# A nanobody against a hydrophobic peptidase surface

How does a protein grip a surface that offers mostly grease? Hydrocarbon side chains have no charges to pair and no hydrogen bonds to make, so a partner must exclude water by matching their shape. That is the problem posed by our target, a peptidase S24/S26A/S26B/S26C domain-containing protein from the Microgenomates group, where the site joins an aromatic-rich helix to neighbouring strands. All structures and binding effects here come from prediction, with no laboratory test behind them.

Target sequence: MFLSLLKVKGHSMEPMMKNGSFFMASSIPFWFAEPKKGDVILFGAEGKNIVKKIVKIQNRKYFIEGENRLDSKRFAPIGKKDIAGKIIFKF

Starting nanobody: QVQLQESGGGLVQAGGSLRLSCAASERLSSPYVVGWFRQGPGKEREFAAAIILIGGITYYADSVKGRFTISRDNDKNTVYLQMNSLKPDDTAVYYCAARDVTSAGPGYRASNYDYWGQGTQVTVSS

Structure prediction before any mutation:
Amino acid sequence: MFLSLLKVKGHSMEPMMKNGSFFMASSIPFWFAEPKKGDVILFGAEGKNIVKKIVKIQNRKYFIEGENRLDSKRFAPIGKKDIAGKIIFKF
Amino acid sequence: QVQLQESGGGLVQAGGSLRLSCAASERLSSPYVVGWFRQGPGKEREFAAAIILIGGITYYADSVKGRFTISRDNDKNTVYLQMNSLKPDDTAVYYCAARDVTSAGPGYRASNYDYWGQGTQVTVSS
């Protein structure tokens, strides 16, 4: 994914990213640096494009969480190959 | 066909500042990355800084972080490299380069850039 315009569905990234807002995701940042703690990333899971924040990296696994404390949905740690892009711009 | 032209090089005393410009011959209409590379005497060409034109995200080599700032103007045809606190080790020919979003590979590797300027000499004296 070089550059994509997408729409937020859901509340797991609130208040940082509100349901219905648009954002741009890109793999171009990964030309310069590996994904790191604090990056907000796009990854595929359950046939969906999911936005979460990297909170920890351990043993080549990326631990990810939403920003909304009321978000109870959890995902297992993901590998680098599962990361489609980094959020580079929010509208 | 994008043509790039650097300007702003010259002779400066250590601790001084210079601002380099990279002018493109036509509008960069795709999401291009523009980078600055440099080649010092007897050294290989090395990455200095880059900017992702959409979004304005910047990257710096460790050797220039905190001293150099890459930016672009409002018309998006010119990219700048502000160089502060210059050191003799910064003496090099500075090259502007651009790459298409379809290019592959690390953005700090010069061989992954498609368009190059002719270079501008920066000389920092003690």

Numbering is sequential along each chain, without an antibody numbering scheme. Residues belong to the binder unless marked as the target's. Each mutant is built on and compared with the reference, the best design so far, which is initially the starting nanobody.

## The target helix and the loops around it

Problem: Ile52 in CDR2 rests on target Ile28 and Pro29, and Arg99 in CDR3 lies against target Trp31. What is the predicted verdict on Ile52Leu with Arg99Tyr?

Solution: Unfavorable, with weaker binding expected. The model finds no reliable placement for this mutant. Leucine branches differently from isoleucine, and tyrosine lacks arginine's charge and flexibility, so either could spoil the fit.

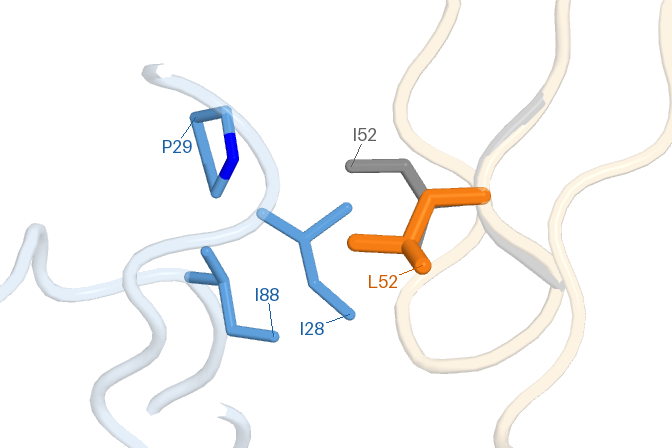
Ile52Leu overlaid on the reference pose near target Ile28, Pro29 and Ile88, with the old side chain gray, the new one orange and target residues blue. Here and below, any dashes link polar atoms that lie close in one sampled model; the discussion ignores those that don't recur across predictions.

Problem: In CDR3, Ser103 grazes target Phe2 and Trp31, and Pro106 grazes target Trp31. Do Ser103His and Pro106Lys do anything to predicted binding?

Solution: Yes, they strengthen it, and this mutant becomes the reference. Both new residues remain peripheral, but Val101 now meets target Trp31 and Ala104 meets target Phe2. Removing proline's backbone constraint may let the loop settle closer, although neither edit is tested alone.

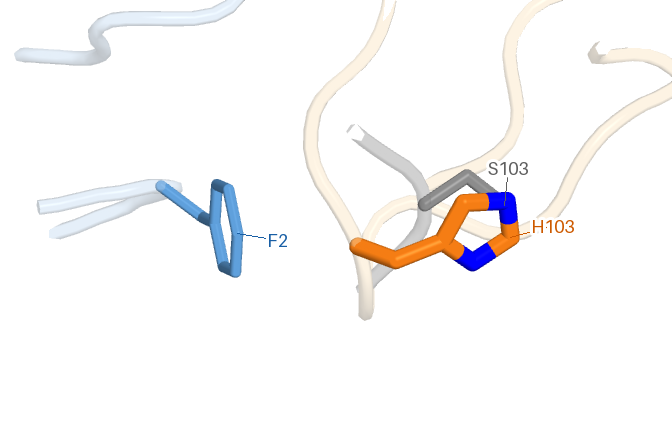
Ser103His beside target Phe2.

Problem: Ile52 covers target Ile28 and Pro29, while Val101 touches target Ile28 and Trp31. What impact do Ile52Thr and Val101Tyr have on computed binding strength?

Solution: It drops sharply, and no dependable pose emerges. Threonine brings a hydroxyl to a nonpolar contact, and tyrosine may be too large for valine's space.

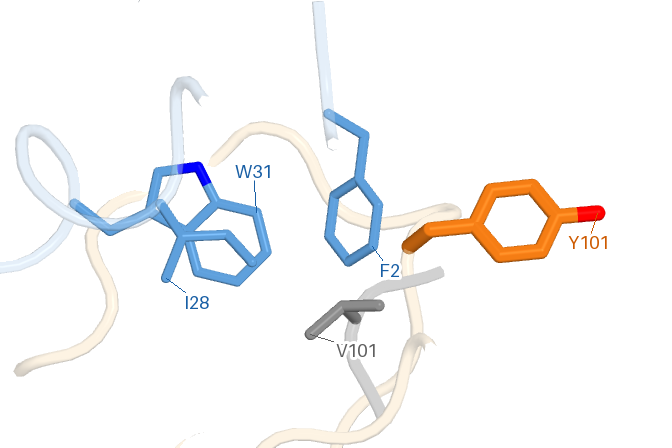
Val101Tyr among target Phe2, Ile28 and Trp31.

Problem: In CDR2, Ile57 leans on target Ile88, and Tyr59 on target Pro29 and Phe32. How do Ile57Met and Tyr59Val change modelled affinity?

Solution: They probably lower it greatly, leaving the complex uncertain. Proline and phenylalanine rings stack well against an aromatic face, which valine cannot supply. Methionine's flexibility may also cost something.

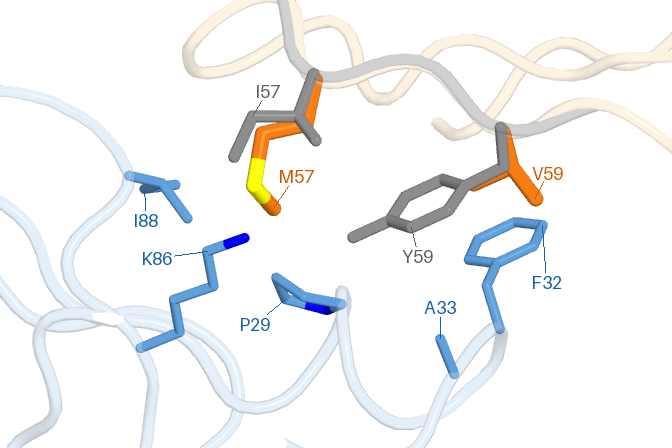
Tyr59Val and Ile57Met overlaid on the reference pose near target Pro29, Phe32 and Ile88.

Problem: Ile57 contacts target Ile88, and Gly107 in CDR3 makes a backbone-to-backbone hydrogen bond with target Trp31. Do Ile57Val and Gly107Leu weaken or strengthen predicted binding?

Solution: They weaken it severely, with no trustworthy pose. Glycine lets two backbones approach closely, so a side chain here plausibly obstructs the bond. Valine also shortens the reach toward the target's strand.

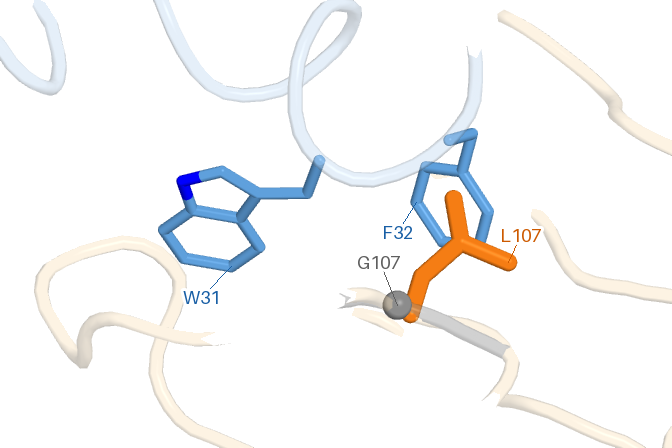
Gly107Leu overlaid on the reference pose beside target Trp31 and Phe32.

## The target strand and the rim of CDR3

Problem: Ile57 sits against target Ile88, while Asp100 in CDR3 just brushes target Trp31. Can Ile57Leu with Asp100Glu be regarded as beneficial in the model?

Solution: Yes, predicted binding improves, and both edits enter the reference. Leu57 keeps target Ile88 and adds target Pro29, whereas Glu100 has no lasting target contact. Branching farther from the backbone may help leucine bridge strand and helix, though glutamate could contribute indirectly.

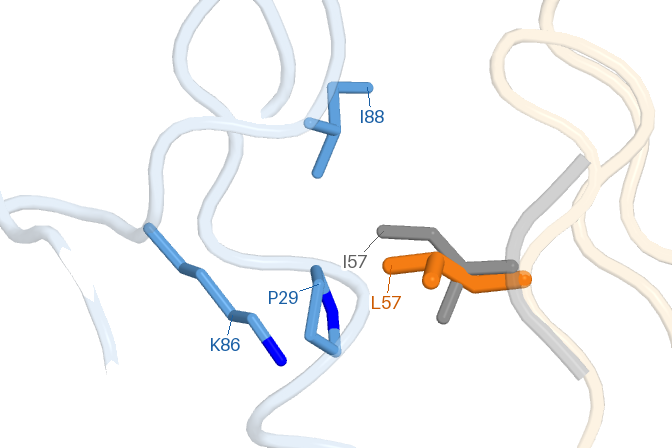
Ile57Leu with target Pro29, Lys86 and Ile88.

Problem: Ile52 lies on target Ile28 and Pro29, and Thr102 in CDR3 skims target Phe2. What is the computed verdict on Ile52Tyr with Thr102Asp?

Solution: Strongly unfavorable, with much weaker binding predicted and no settled pose. Tyrosine may crowd the helix, and aspartate puts a charge near a nonpolar ring.

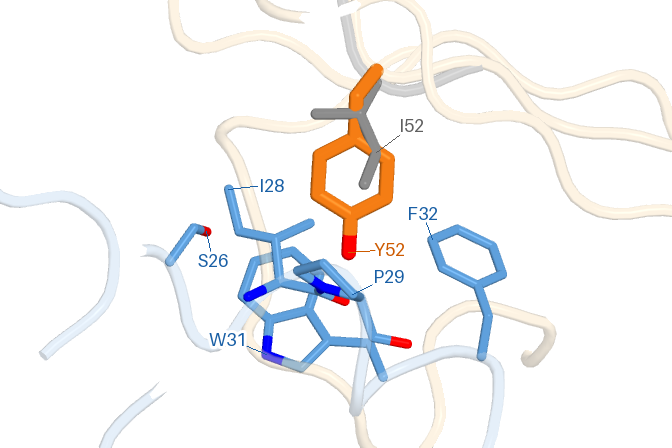
Ile52Tyr overlaid on the reference pose near target Ile28, Pro29, Trp31 and Phe32.

Problem: Gly107 bonds to the backbone of target Trp31, and Tyr108 lightly touches target Trp31 and Phe32. Do Gly107Glu and Tyr108Phe do anything to modelled binding?

Solution: Yes, they weaken it greatly, and the model cannot place the binder with confidence. Phenylalanine removes only a hydroxyl, so suspicion falls more on glutamate, which adds bulk and charge where the backbones meet.

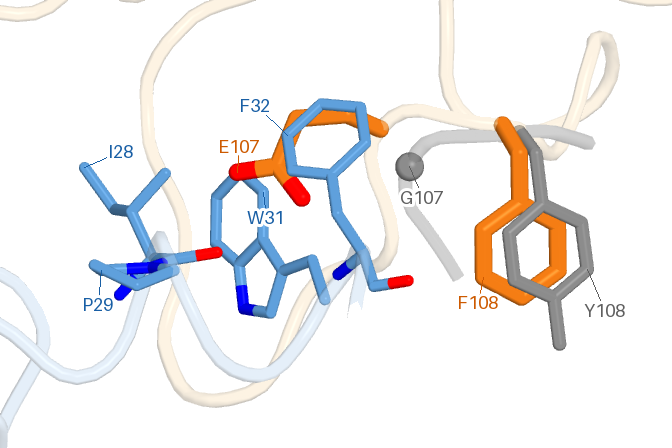
Gly107Glu and Tyr108Phe overlaid on the reference pose near target Trp31 and Phe32.

Problem: His103 brushes target Phe2 and Trp31, and Gly105 brushes target Trp31. What impact do His103Gly and Gly105Ser have on predicted binding strength?

Solution: It increases, and this mutant becomes the reference. Gly103 has no consistent target contact, and Ser105 only skims target Phe30 and Trp31. The larger shifts are elsewhere. Val101 and Ala104 lose their packing, while Tyr32 in CDR1 gains target Phe2 and Ile28, and Ile54 in CDR2 gains target Ile88. Relocating the flexible glycine may reshape CDR3 and let the other loops seat better.

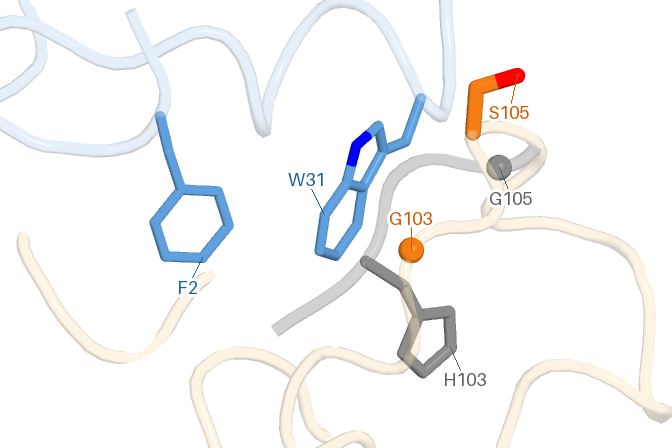
Gly105Ser and His103Gly near target Phe2 and Trp31.

## CDR1, CDR2 and the target's aromatic rings

Problem: Tyr32 now rests on target Phe2 and Ile28, and Ser105 lies at the edge of target Phe30 and Trp31. How do Tyr32Ser and Ser105Thr change predicted affinity?

Solution: They probably lower it a great deal. Ser32 holds no stable target contact, and Ile54 loses target Ile88. Thr105 stays as peripheral as serine, which points toward the missing ring as the likelier cause.

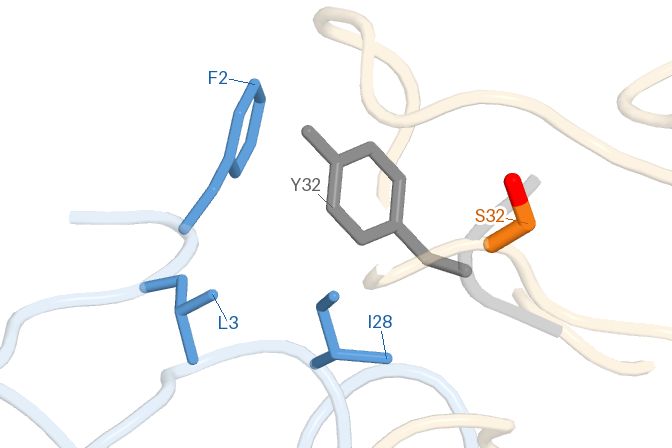
Tyr32Ser near target Phe2, Leu3 and Ile28.

Problem: In the current reference, Leu57 contacts target Lys86 and Ile88, and Arg99 contacts target Trp31. Do Leu57Ile and Arg99Val weaken or strengthen computed binding?

Solution: They weaken it drastically, and no credible pose remains. Earlier references dock with Ile57, so valine is the stronger suspect. Arginine can lay its long chain and flat, charged tip along a tryptophan ring, and valine offers neither.

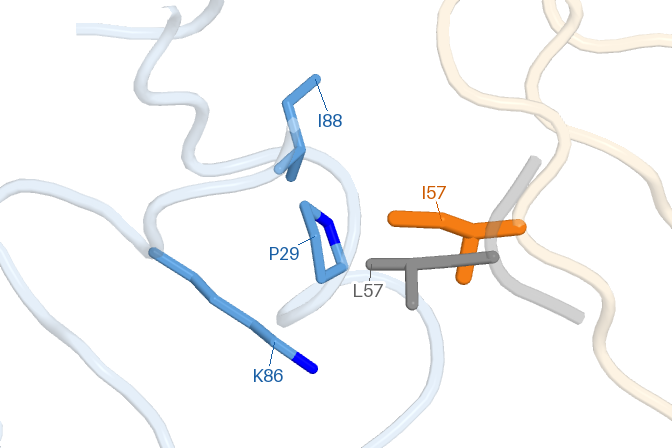
Leu57Ile beside target Pro29, Lys86 and Ile88.

Problem: Tyr59 covers target Pro29 and Phe32, and Tyr113 in CDR3 grazes target Phe32. Can Tyr59Gly with Tyr113Asp be regarded as beneficial for predicted engagement?

Solution: No, the pair is highly detrimental in the model, and the pose is undetermined. Two rings disappear from around target Phe32, probably leaving it exposed and close to a new charge.

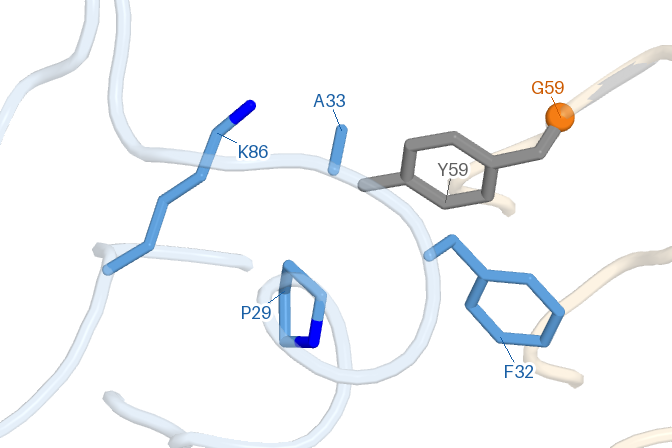
Tyr59Gly overlaid on the reference pose near target Pro29 and Phe32.

Problem: Tyr59 presses on target Pro29 and Phe32, while Ser105 skirts target Phe30 and Trp31. What is the modelled verdict on Tyr59Leu with Ser105Ile?

Solution: Very unfavorable, with far weaker binding expected and no convincing placement. Leucine is hydrophobic but lacks a flat face, so shape may matter as much as greasiness. Isoleucine could also distort CDR3.

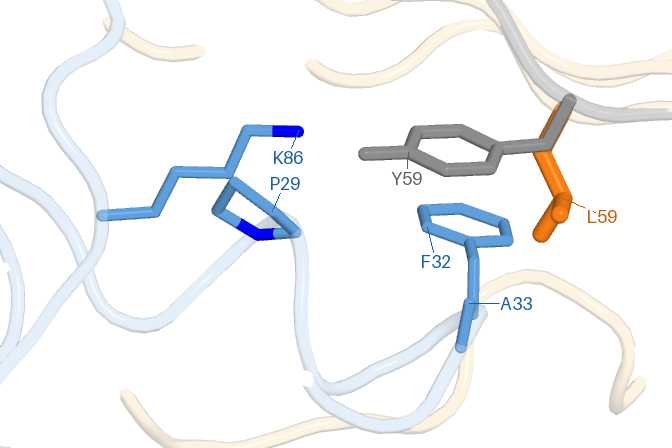
Tyr59Leu overlaid on the reference pose near target Pro29 and Phe32.

Problem: Ile54 spans target Leu3, Met24 and Ile88, and Gly107 hydrogen-bonds to target Trp31. Do Ile54Thr and Gly107Trp do anything to predicted binding?

Solution: Yes, they weaken it sharply, and the docking becomes unreliable. Threonine brings polarity into a hydrophobic cluster, while tryptophan likely blocks the backbone's approach. Either could suffice.

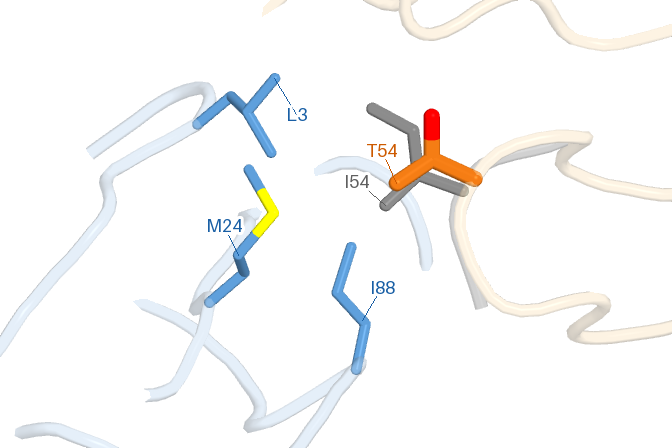
Ile54Thr overlaid on the reference pose among target Leu3, Met24 and Ile88.

## Around target Ile28 and Trp31

Problem: Tyr32 touches target Phe2 and Ile28, and Ile52 touches target Ile28 and Pro29. What impact do Tyr32Val and Ile52Val have on modelled binding strength?

Solution: It falls steeply. Val32 keeps target Ile28 but trades target Phe2 for target Trp31, and Val52 loses target Pro29. The smaller side chains seem unable to span the same surface.

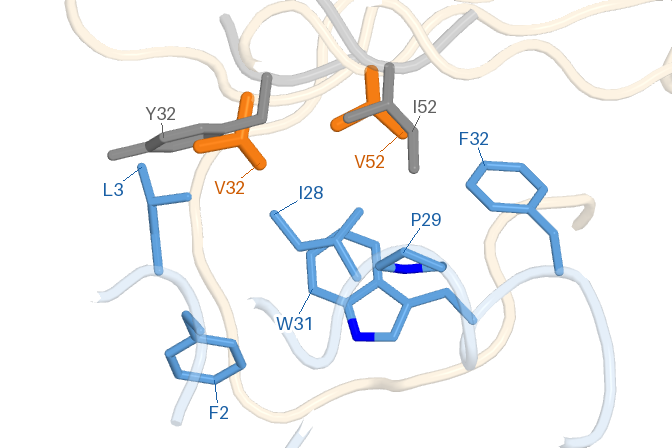
Tyr32Val and Ile52Val near target Phe2, Ile28, Pro29 and Trp31.

Problem: Arg99 lies along target Trp31, which Lys106 only brushes. How do Arg99Lys and Lys106Arg change computed affinity?

Solution: They probably lower it substantially, although net charge is unchanged and both positions keep their contacts. Val101 regains target Ile28 and Trp31, and Ser105 closes on target Trp31, but Tyr32 loses both its partners. Arginine's flat tip at 99 may help organize the loops, though the contacts leave the cause open.

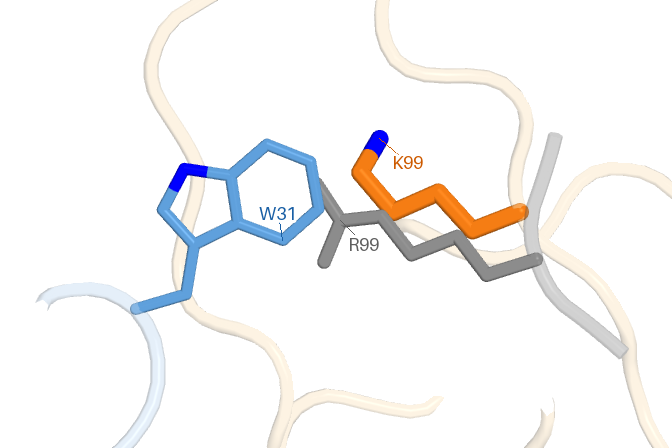
Arg99Lys against target Trp31.

Problem: Ile52 meets target Ile28 and Pro29, and Tyr59 meets target Pro29 and Phe32. Do Ile52Asp and Tyr59Phe weaken or strengthen predicted binding?

Solution: They weaken it greatly, leaving no well-defined complex. Burying aspartate against hydrocarbon is costly and could account for the loss, so we learn little about the hydroxyl of Tyr59.

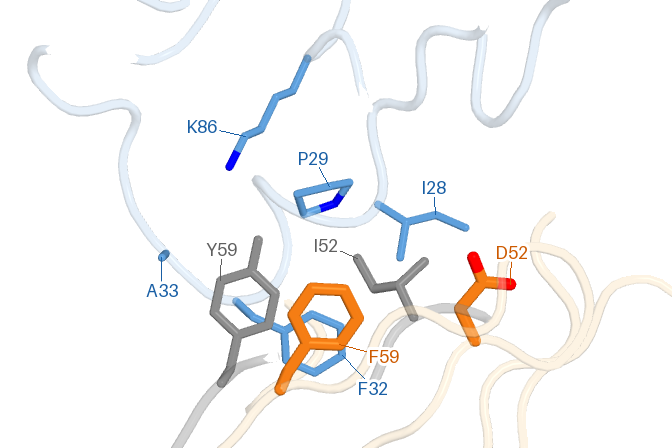
Tyr59Phe and Ile52Asp near target Ile28, Pro29 and Phe32.

Problem: Tyr32 sits on target Phe2 and Ile28, and Tyr108 skims target Trp31 and Phe32. Can Tyr32Phe with Tyr108Ala be regarded as beneficial for computed binding?

Solution: No, it is predicted to be very detrimental, and no secure pose appears. Phenylalanine preserves the ring at 32, so perhaps Tyr108 supports CDR3 more than its light contacts suggest. A role for the hydroxyl of Tyr32 remains possible.

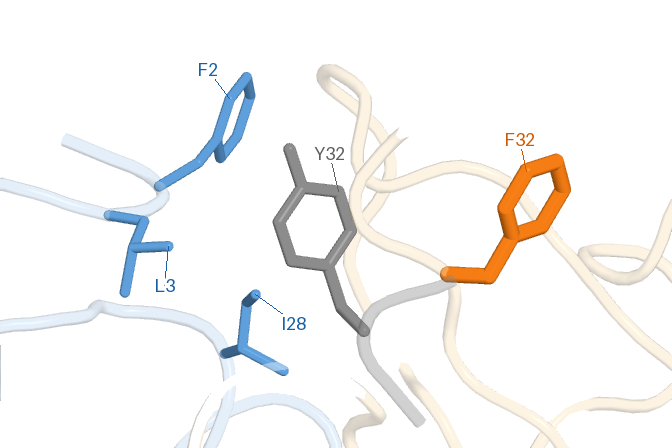
Tyr32Phe beside target Phe2, Leu3 and Ile28.

Problem: Val33 in CDR1 nestles against target Trp31 and Phe32, and Arg99 also contacts target Trp31. What is the predicted verdict on Val33Thr with Arg99Leu?

Solution: Heavily unfavorable, with much weaker binding expected and the placement in doubt. Threonine keeps valine's shape but brings a hydroxyl up to two aromatic rings, while leucine gives up arginine's possible cation–π interaction.

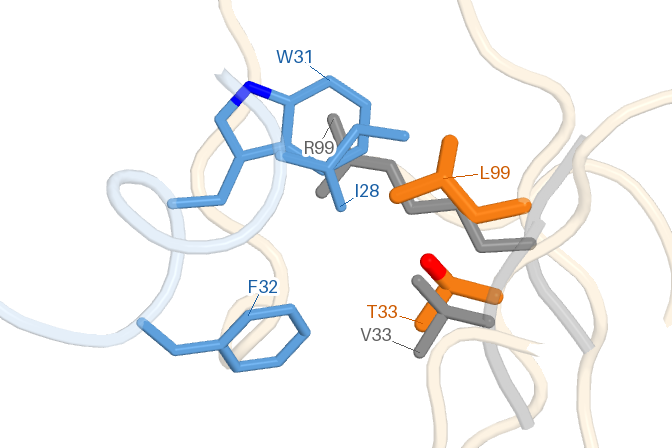
Val33Thr and Arg99Leu near target Ile28, Trp31 and Phe32.

## The interface as a whole

The best design is the reference established by His103Gly and Gly105Ser. Relative to the start, it carries Ile57Leu, Asp100Glu, Ser103Gly, Gly105Ser and Pro106Lys. Its predicted binding is far better, and its modelled interface is moderately confident.

Final nanobody: QVQLQESGGGLVQAGGSLRLSCAASERLSSPYVVGWFRQGPGKEREFAAAIILIGGLTYYADSVKGRFTISRDNDKNTVYLQMNSLKPDDTAVYYCAAREVTGASKGYRASNYDYWGQGTQVTVSS

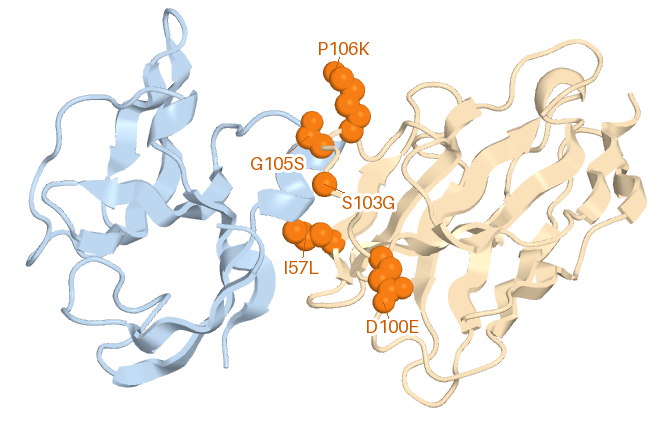
The whole final complex, with the target pale blue, the binder pale orange and side chains that differ from the start as orange spheres.

So what does this target want? Every mutant carries two edits, so preferences at single positions are inferences. On the target's helix, the predictions favor a well-fitted hydrophobic cover: Ile52 on target Ile28 and Pro29, the Tyr59 ring on target Pro29 and Phe32, and Val33 against target Trp31 and Phe32. Framework Phe47 and CDR2 Ala50, never varied, also enclose target Phe32. Target Trp31 appears best served by arginine at 99 and by glycine at 107 for the backbone hydrogen bond.

Beside the helix, the predictions favor tyrosine at 32 to bridge target Phe2 and Ile28, isoleucine at 54 for target Leu3, Met24 and Ile88, and leucine at 57 for target Lys86 and Ile88. They leave most room for change at the lightly engaged CDR3 positions 100, 103, 105 and 106, where loop shape seems to matter more than direct contact. They argue against polar or resized side chains in the hydrophobic centre, removing the rings at 32, 59 or 108, replacing Arg99, and adding a side chain at 107.